# Reading the interface of a minibinder against an Amycolatopsis DUF4232 protein

Target sequence: MAACEPATPSPERADVQVGETSATNPIAAPSCAADQLTGTLEPGSPGAGQRYATLVLTNKSGPACTVDGYGDLRLADADDTALPTDSWREPDPAPTPVVLAQGDAAQRELHWTVVRAPEEPADGPCQPEPERLEVTPPDRAGLIPVPWSFGPVCQHGWLGGGAYTAR

Starting binder sequence: QSYYDYSSEEFYEFSMFYLGRYEYLEKLAKSGKLSDEEREDAEEAAQYFYNKYELWYEEYLLSQ

The target was a DUF4232 domain-containing protein from Amycolatopsis, and the binder was a 64-residue minibinder. All structures and effects on binding described here were computed, and none has been tested experimentally.

The site combined strand residues, including the target's Trp88, His111 and Trp158, with loops around Ala48 to Gln50, Glu90 to Pro95, Thr113 to Pro118, and Gln155. The binder faced it with two helices and an N-terminal loop. Each candidate was made from, and compared with, the best design up to that point, called the reference. Mutations always refer to the binder.

## Trp56Tyr

With Trp56Tyr, predicted binding dropped sharply. Trp56, in helix 2, had rested against the target's Pro91 and Asp92, whereas the candidate could not be placed reliably. Aromatic rings stack well against proline, and tyrosine may have offered too small a face to replace the indole.

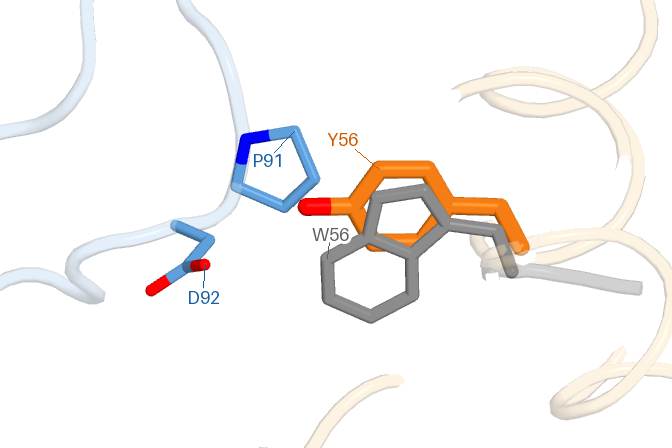
Trp56Tyr beside target Pro91 and Asp92, with the old side chain gray, the new one orange and target residues blue. The close-ups each come from a single predicted structure, whose polar contacts are dashed; the description keeps to bonds found in a majority of the models.

## Leu34Ile

Modelled binding under Leu34Ile was severely impaired. Leu34, in the loop between the helices, had only grazed the target's Arg116, and the candidate had no dependable binding geometry. So faint a contact did not explain the result; isoleucine's branching near the backbone may have disturbed the loop.

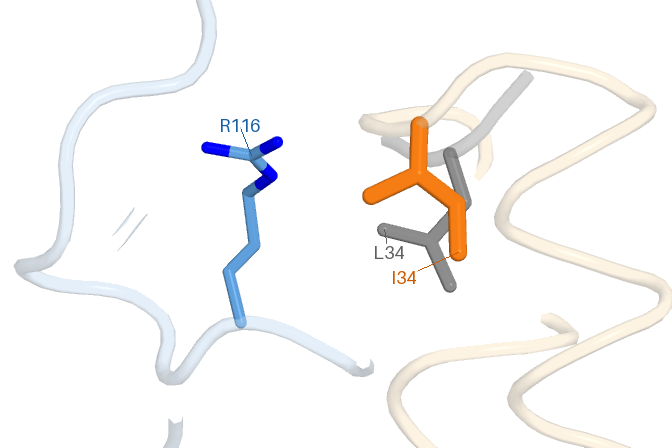
Leu34Ile near target Arg116.

## Glu10Lys and Glu44Ile

After Glu10Lys and Glu44Ile, predicted binding deteriorated greatly. Glu10 in helix 1 had no steady target contact, while Glu44 in helix 2 had leaned on the target's Ala48. No credible complex emerged, and the charge reversal could not be separated from the hydrophobic replacement.

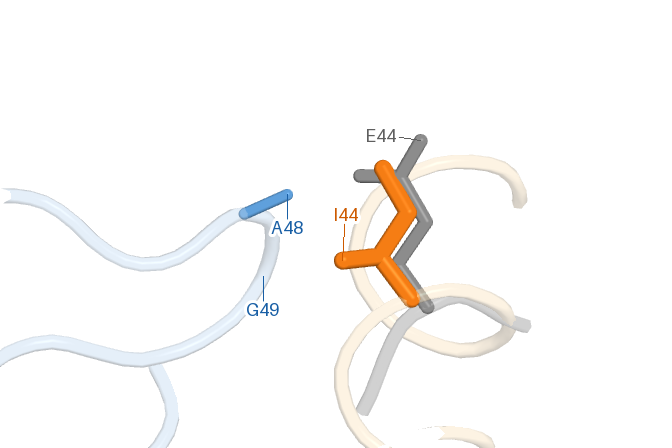
Glu44Ile beside target Ala48 and Gly49.

## Phe49Val

Phe49Val was predicted to make a far poorer binder. From helix 2, Phe49 had touched the target's His111 and Trp158; with valine, the binder's placement became uncertain. A short, branched side chain probably could not reach these rings, and valine is also a weak helix former.

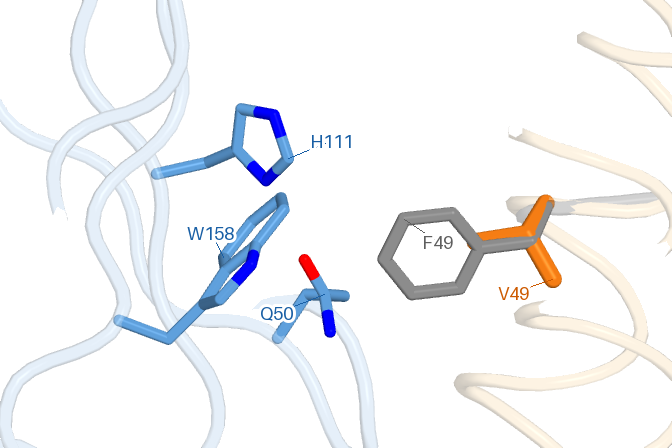
Phe49Val, laid onto the earlier design's pose, with target Gln50, His111 and Trp158.

## Tyr48Phe and Asn51Asp

Together, Tyr48Phe and Asn51Asp were predicted to benefit binding, and both were carried into the reference. In helix 2, Tyr48 had lain against the target's Gln50 and His111 and hydrogen-bonded to the latter. Phe48 kept the packing without the bond, suggesting that the hydroxyl was dispensable. Position 51 made no steady contact either way, but neither mutation could be credited alone.

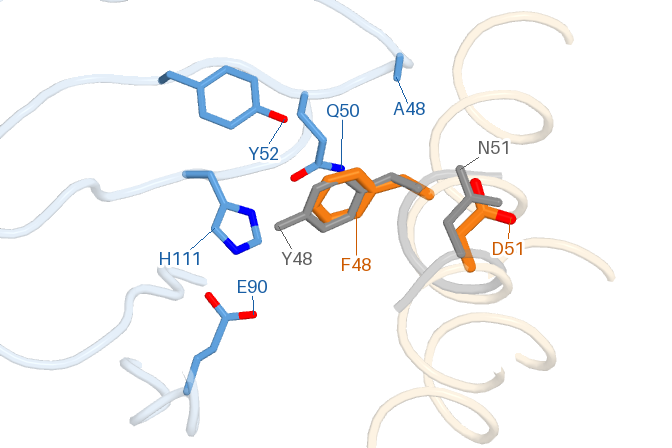
Tyr48Phe and Asn51Asp with target Ala48, Gln50, Tyr52, Glu90 and His111.

## Glu44Asp

Computed affinity after Glu44Asp was essentially unchanged, and Glu44 stayed. In the reference, it touched the target's Ala48 and hydrogen-bonded to the backbone of Gly49. The shorter aspartate kept only the Ala48 contact, so that bond apparently contributed little.

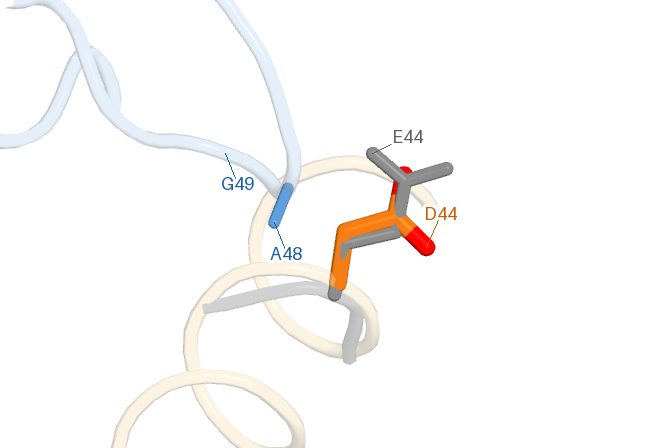
Glu44Asp beside target Ala48 and Gly49.

## Tyr18Leu and Leu28Phe

With Tyr18Leu and Leu28Phe, both in helix 1, predicted binding fell steeply. Tyr18 had hydrogen-bonded to the target's Glu90 and packed against Glu90 and Pro91, while Leu28 had met Pro118. The candidate lacked a trustworthy pose. Removing a polar ring, adding bulk near Pro118, or both could have been responsible.

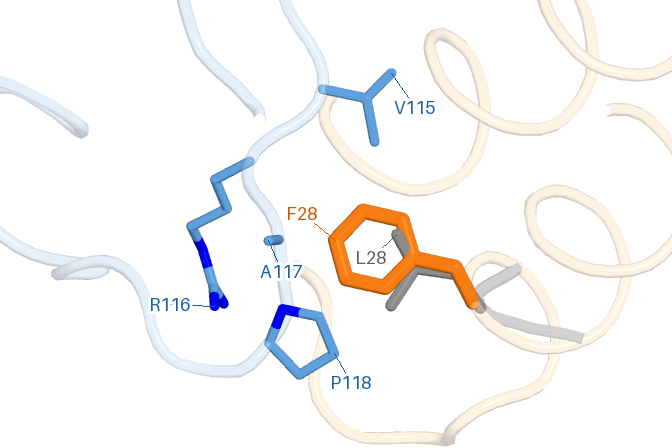
Leu28Phe, laid onto the earlier design's pose, with target Val115, Arg116, Ala117 and Pro118.

## Phe14Tyr and Phe17Leu

Modelled binding under Phe14Tyr and Phe17Leu was impaired. In helix 1, Tyr14 retained the contact with the target's Pro91, but Leu17 reached only Trp88, whereas Phe17 had also touched Trp158. The binder's Arg21 gave up its hydrogen bond to target Gln155 and met Trp88, while the binder's Tyr24 gained a bond and packing with Gln155. Losing the Trp158 contact may have hurt, although the pair left the cause open.

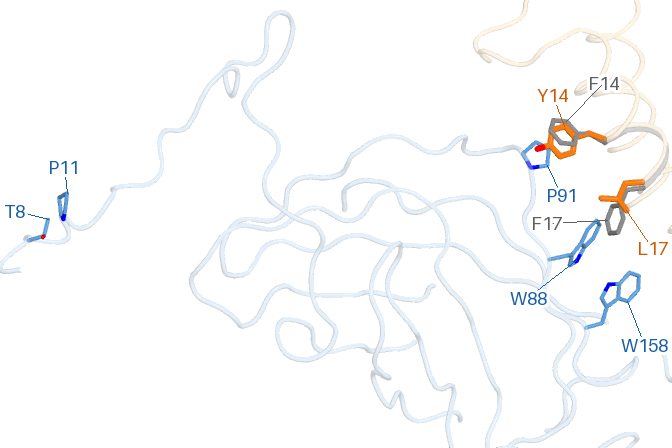
Phe14Tyr and Phe17Leu with target Trp88, Pro91 and Trp158.

## Tyr24Lys

After Tyr24Lys, predicted binding improved, and this candidate became the reference. Tyr24 in helix 1 had merely brushed the target's Ala117, Pro118 and Gln155. Lys24 hydrogen-bonded to Gln155. A flexible side chain ending in an amine can reach an amide oxygen, which may have helped in this particular design.

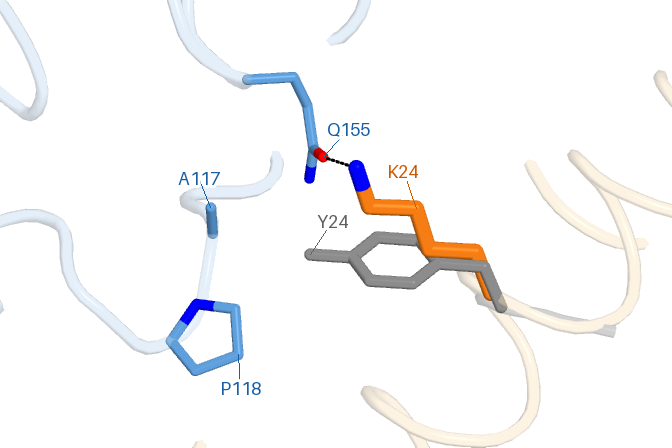
Tyr24Lys near target Ala117, Pro118 and Gln155.

## Ala45Asn

Ala45Asn was predicted to leave a much poorer binder. Ala45 in helix 2 had sat against the target's Gly49; asparagine instead touched Gln50 and hydrogen-bonded to Gln50 and Thr113. Elsewhere, the binder's Tyr18 shifted from target Glu90 to Trp88, and Lys24 lost its bond to Gln155. Despite its new bonds, the larger residue probably disturbed a close fit.

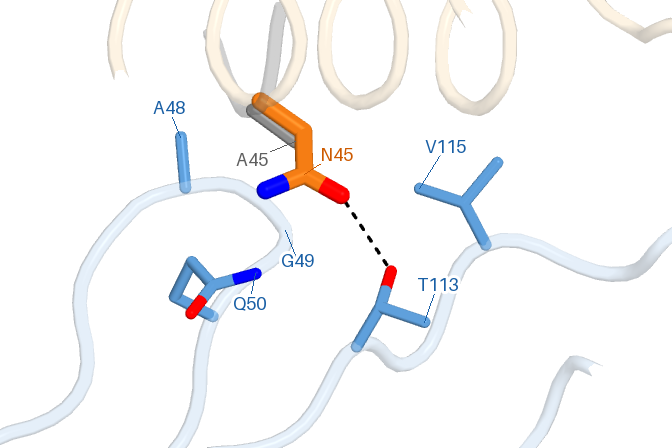
Ala45Asn among target Ala48, Gly49, Gln50, Thr113 and Val115.

## Phe48Leu and Trp56Arg

Phe48Leu with Trp56Arg was predicted to be highly detrimental. The binder's Phe48 had covered the target's Ala48, Gln50 and His111, and Trp56 had covered Pro91 and Asp92. With both helix 2 rings gone, no convincing arrangement was found. Arginine could in principle pair with Asp92, but nothing here supported that, and the blame could not be divided.

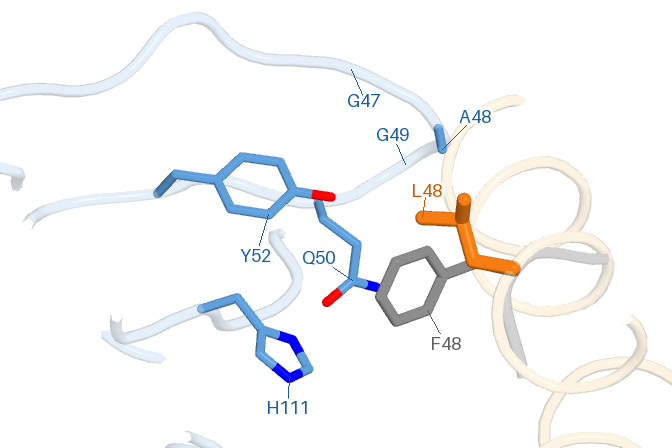
Phe48Leu, laid onto the earlier design's pose, with target Ala48, Gln50, Tyr52 and His111.

## Phe17Tyr

Computed affinity after Phe17Tyr was improved, so the reference took up this mutation. Phe17 had packed against the target's Trp88 and Trp158; Tyr17 kept the former contact and hydrogen-bonded to Trp158. The binder's Phe14 and Tyr18 also gained contact with Trp88, Tyr18 with a hydrogen bond. Meanwhile, Tyr18 left target Glu90, and the binder's Tyr4 lost its bond to Asp92. The closer gathering of rings around Trp88, together with the new bonds, plausibly outweighed those losses.

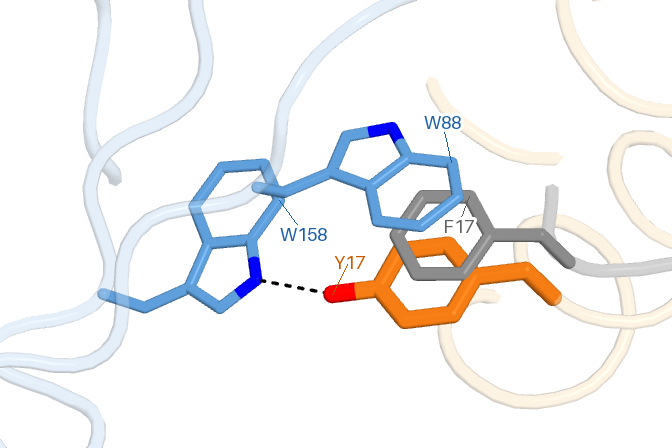
Phe17Tyr beside target Trp88 and Trp158.

## Asp41Trp and Phe49Trp

With Asp41Trp and Phe49Trp in helix 2, predicted binding dropped. Asp41 had touched the target's Val114; Trp41 also reached Ala48 and Gly49 and hydrogen-bonded to the Ala48 backbone. Trp49 added target His111 to the existing Trp158 contact. The broader contacts did not account for the decline, though either bulky ring might have strained the fit.

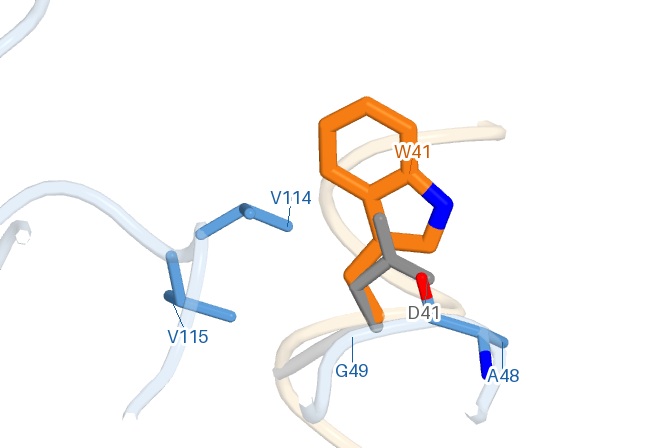
Asp41Trp with target Ala48, Gly49, Val114 and Val115.

## Lys24Tyr

Modelled binding under the reversion Lys24Tyr was roughly preserved, and the reference kept lysine. By now Lys24 only skimmed the target's Gln155. Tyr24 settled against Pro118 and Gln155, and the binder's Arg21 regained its bond to Gln155. Lysine's earlier advantage therefore seemed to depend on the surrounding design.

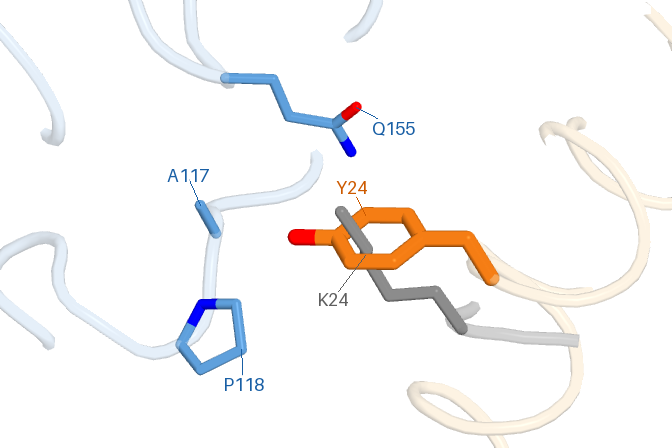
Lys24Tyr near target Ala117, Pro118 and Gln155.

## Leu25Phe and Ala45Asn

After Leu25Phe and Ala45Asn, predicted binding deteriorated severely. Leu25 in helix 1 had rested on the target's Val115, and Ala45 lay just within reach of Ala48 to Gln50, Thr113 and Val115. The candidate's position could not be resolved with confidence. Since Ala45Asn had already fared badly alone, this said little about Phe25.

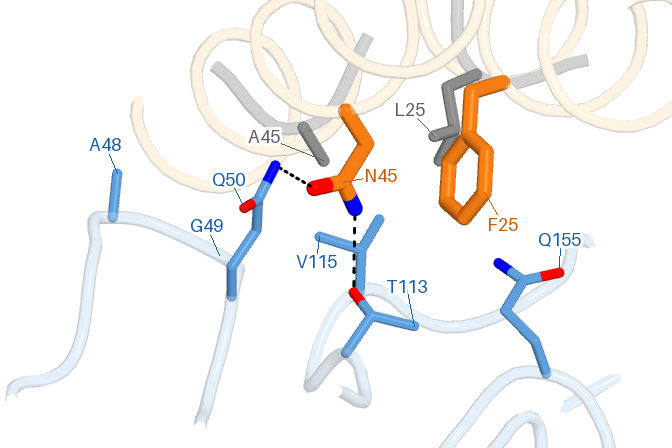
Leu25Phe and Ala45Asn with target Ala48, Gly49, Gln50, Thr113, Val115 and Gln155.

## Glu38Leu

Glu38Leu was predicted to give a poorer binder. Glu38 in helix 2 had formed a salt bridge with the target's Arg116, whereas leucine made no lasting target contact. Loss of that charge pairing was the likeliest explanation.

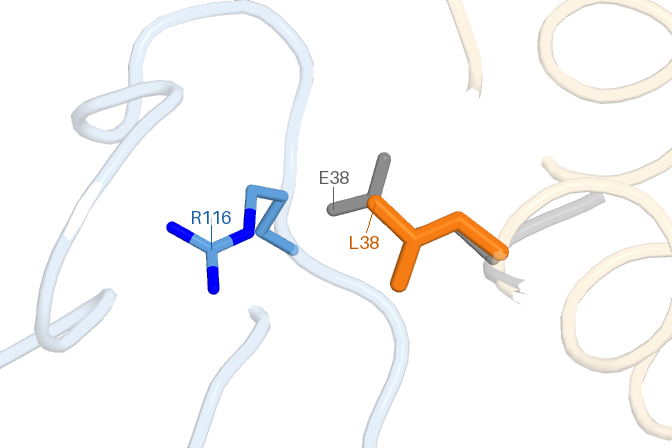
Glu38Leu near target Arg116.

## Phe14Tyr

On its own, Phe14Tyr was predicted to be strongly detrimental. Phe14 had touched both Trp88 and Pro91 of the target. Tyr14 kept only Pro91, although the binder's Phe49 gained contact with target His111. The hydroxyl may have been hard to accommodate between these nonpolar surfaces, consistent with the earlier decline when Tyr14 accompanied Leu17.

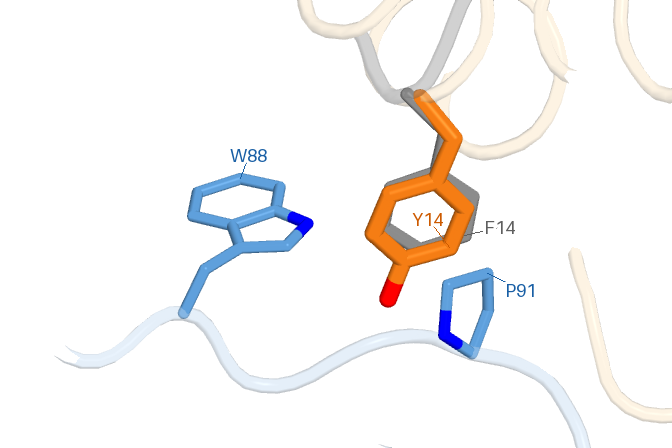
Phe14Tyr beside target Trp88 and Pro91.

## Phe48His

Computed affinity after Phe48His was greatly reduced. His48 met the target's Gln50 and His111 just as Phe48 had, and the binder's Tyr4 even recovered its bond to target Asp92. The contacts thus offered no explanation. Perhaps the smaller, more polar imidazole was costlier to bury than the six-membered rings of phenylalanine and tyrosine.

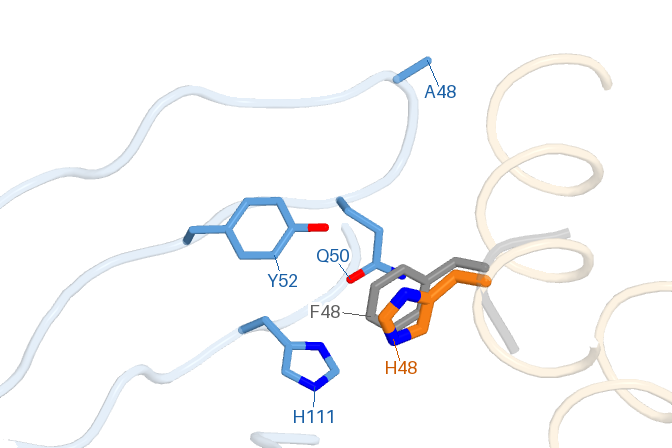
Phe48His with target Ala48, Gln50, Tyr52 and His111.

## The final design

Final binder sequence: QSYYDYSSEEFYEFSMYYLGRYEKLEKLAKSGKLSDEEREDAEEAAQFFYDKYELWYEEYLLSQ

The best design carried Phe17Tyr, Tyr24Lys, Tyr48Phe and Asn51Asp. It was predicted to bind far better than the starting binder, and its interface was modelled with confidence.

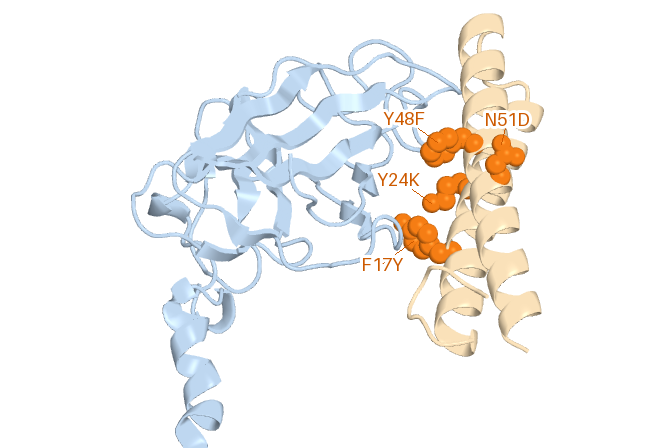
The whole final complex, with the target pale blue, the binder pale orange and the side chains that differ from the start shown as orange spheres.

## What this target wants from a binder

The predictions favored an aromatic surface over the target's Trp88, Pro91 and Trp158. On the binder, this meant phenylalanine at 14, tyrosine at 17 to bond with Trp158, phenylalanine at 49 against that same residue, and tryptophan at 56 over Pro91 and Asp92. Tyr18 and Arg21 completed the patch, though neither was mutated alone. Binder Phe48 suited the target's Gln50 and His111.

Around this core, the predictions favored an acidic residue at binder position 38 facing target Arg116, a small alanine at 45 and leucine in the loop at 34. Binder Leu25 and Leu28 supplied nonpolar contacts with target Val115 and Pro118. Position 44 accepted glutamate or aspartate, and position 24 accepted lysine or tyrosine once Tyr17 was present.

The models argued against smaller side chains at binder positions 49 and 56, a hydroxyl at 14, histidine at 48, asparagine at 45, isoleucine at 34 and leucine in place of the charge at 38. Extra contacts or hydrogen bonds alone did not guarantee better predicted binding.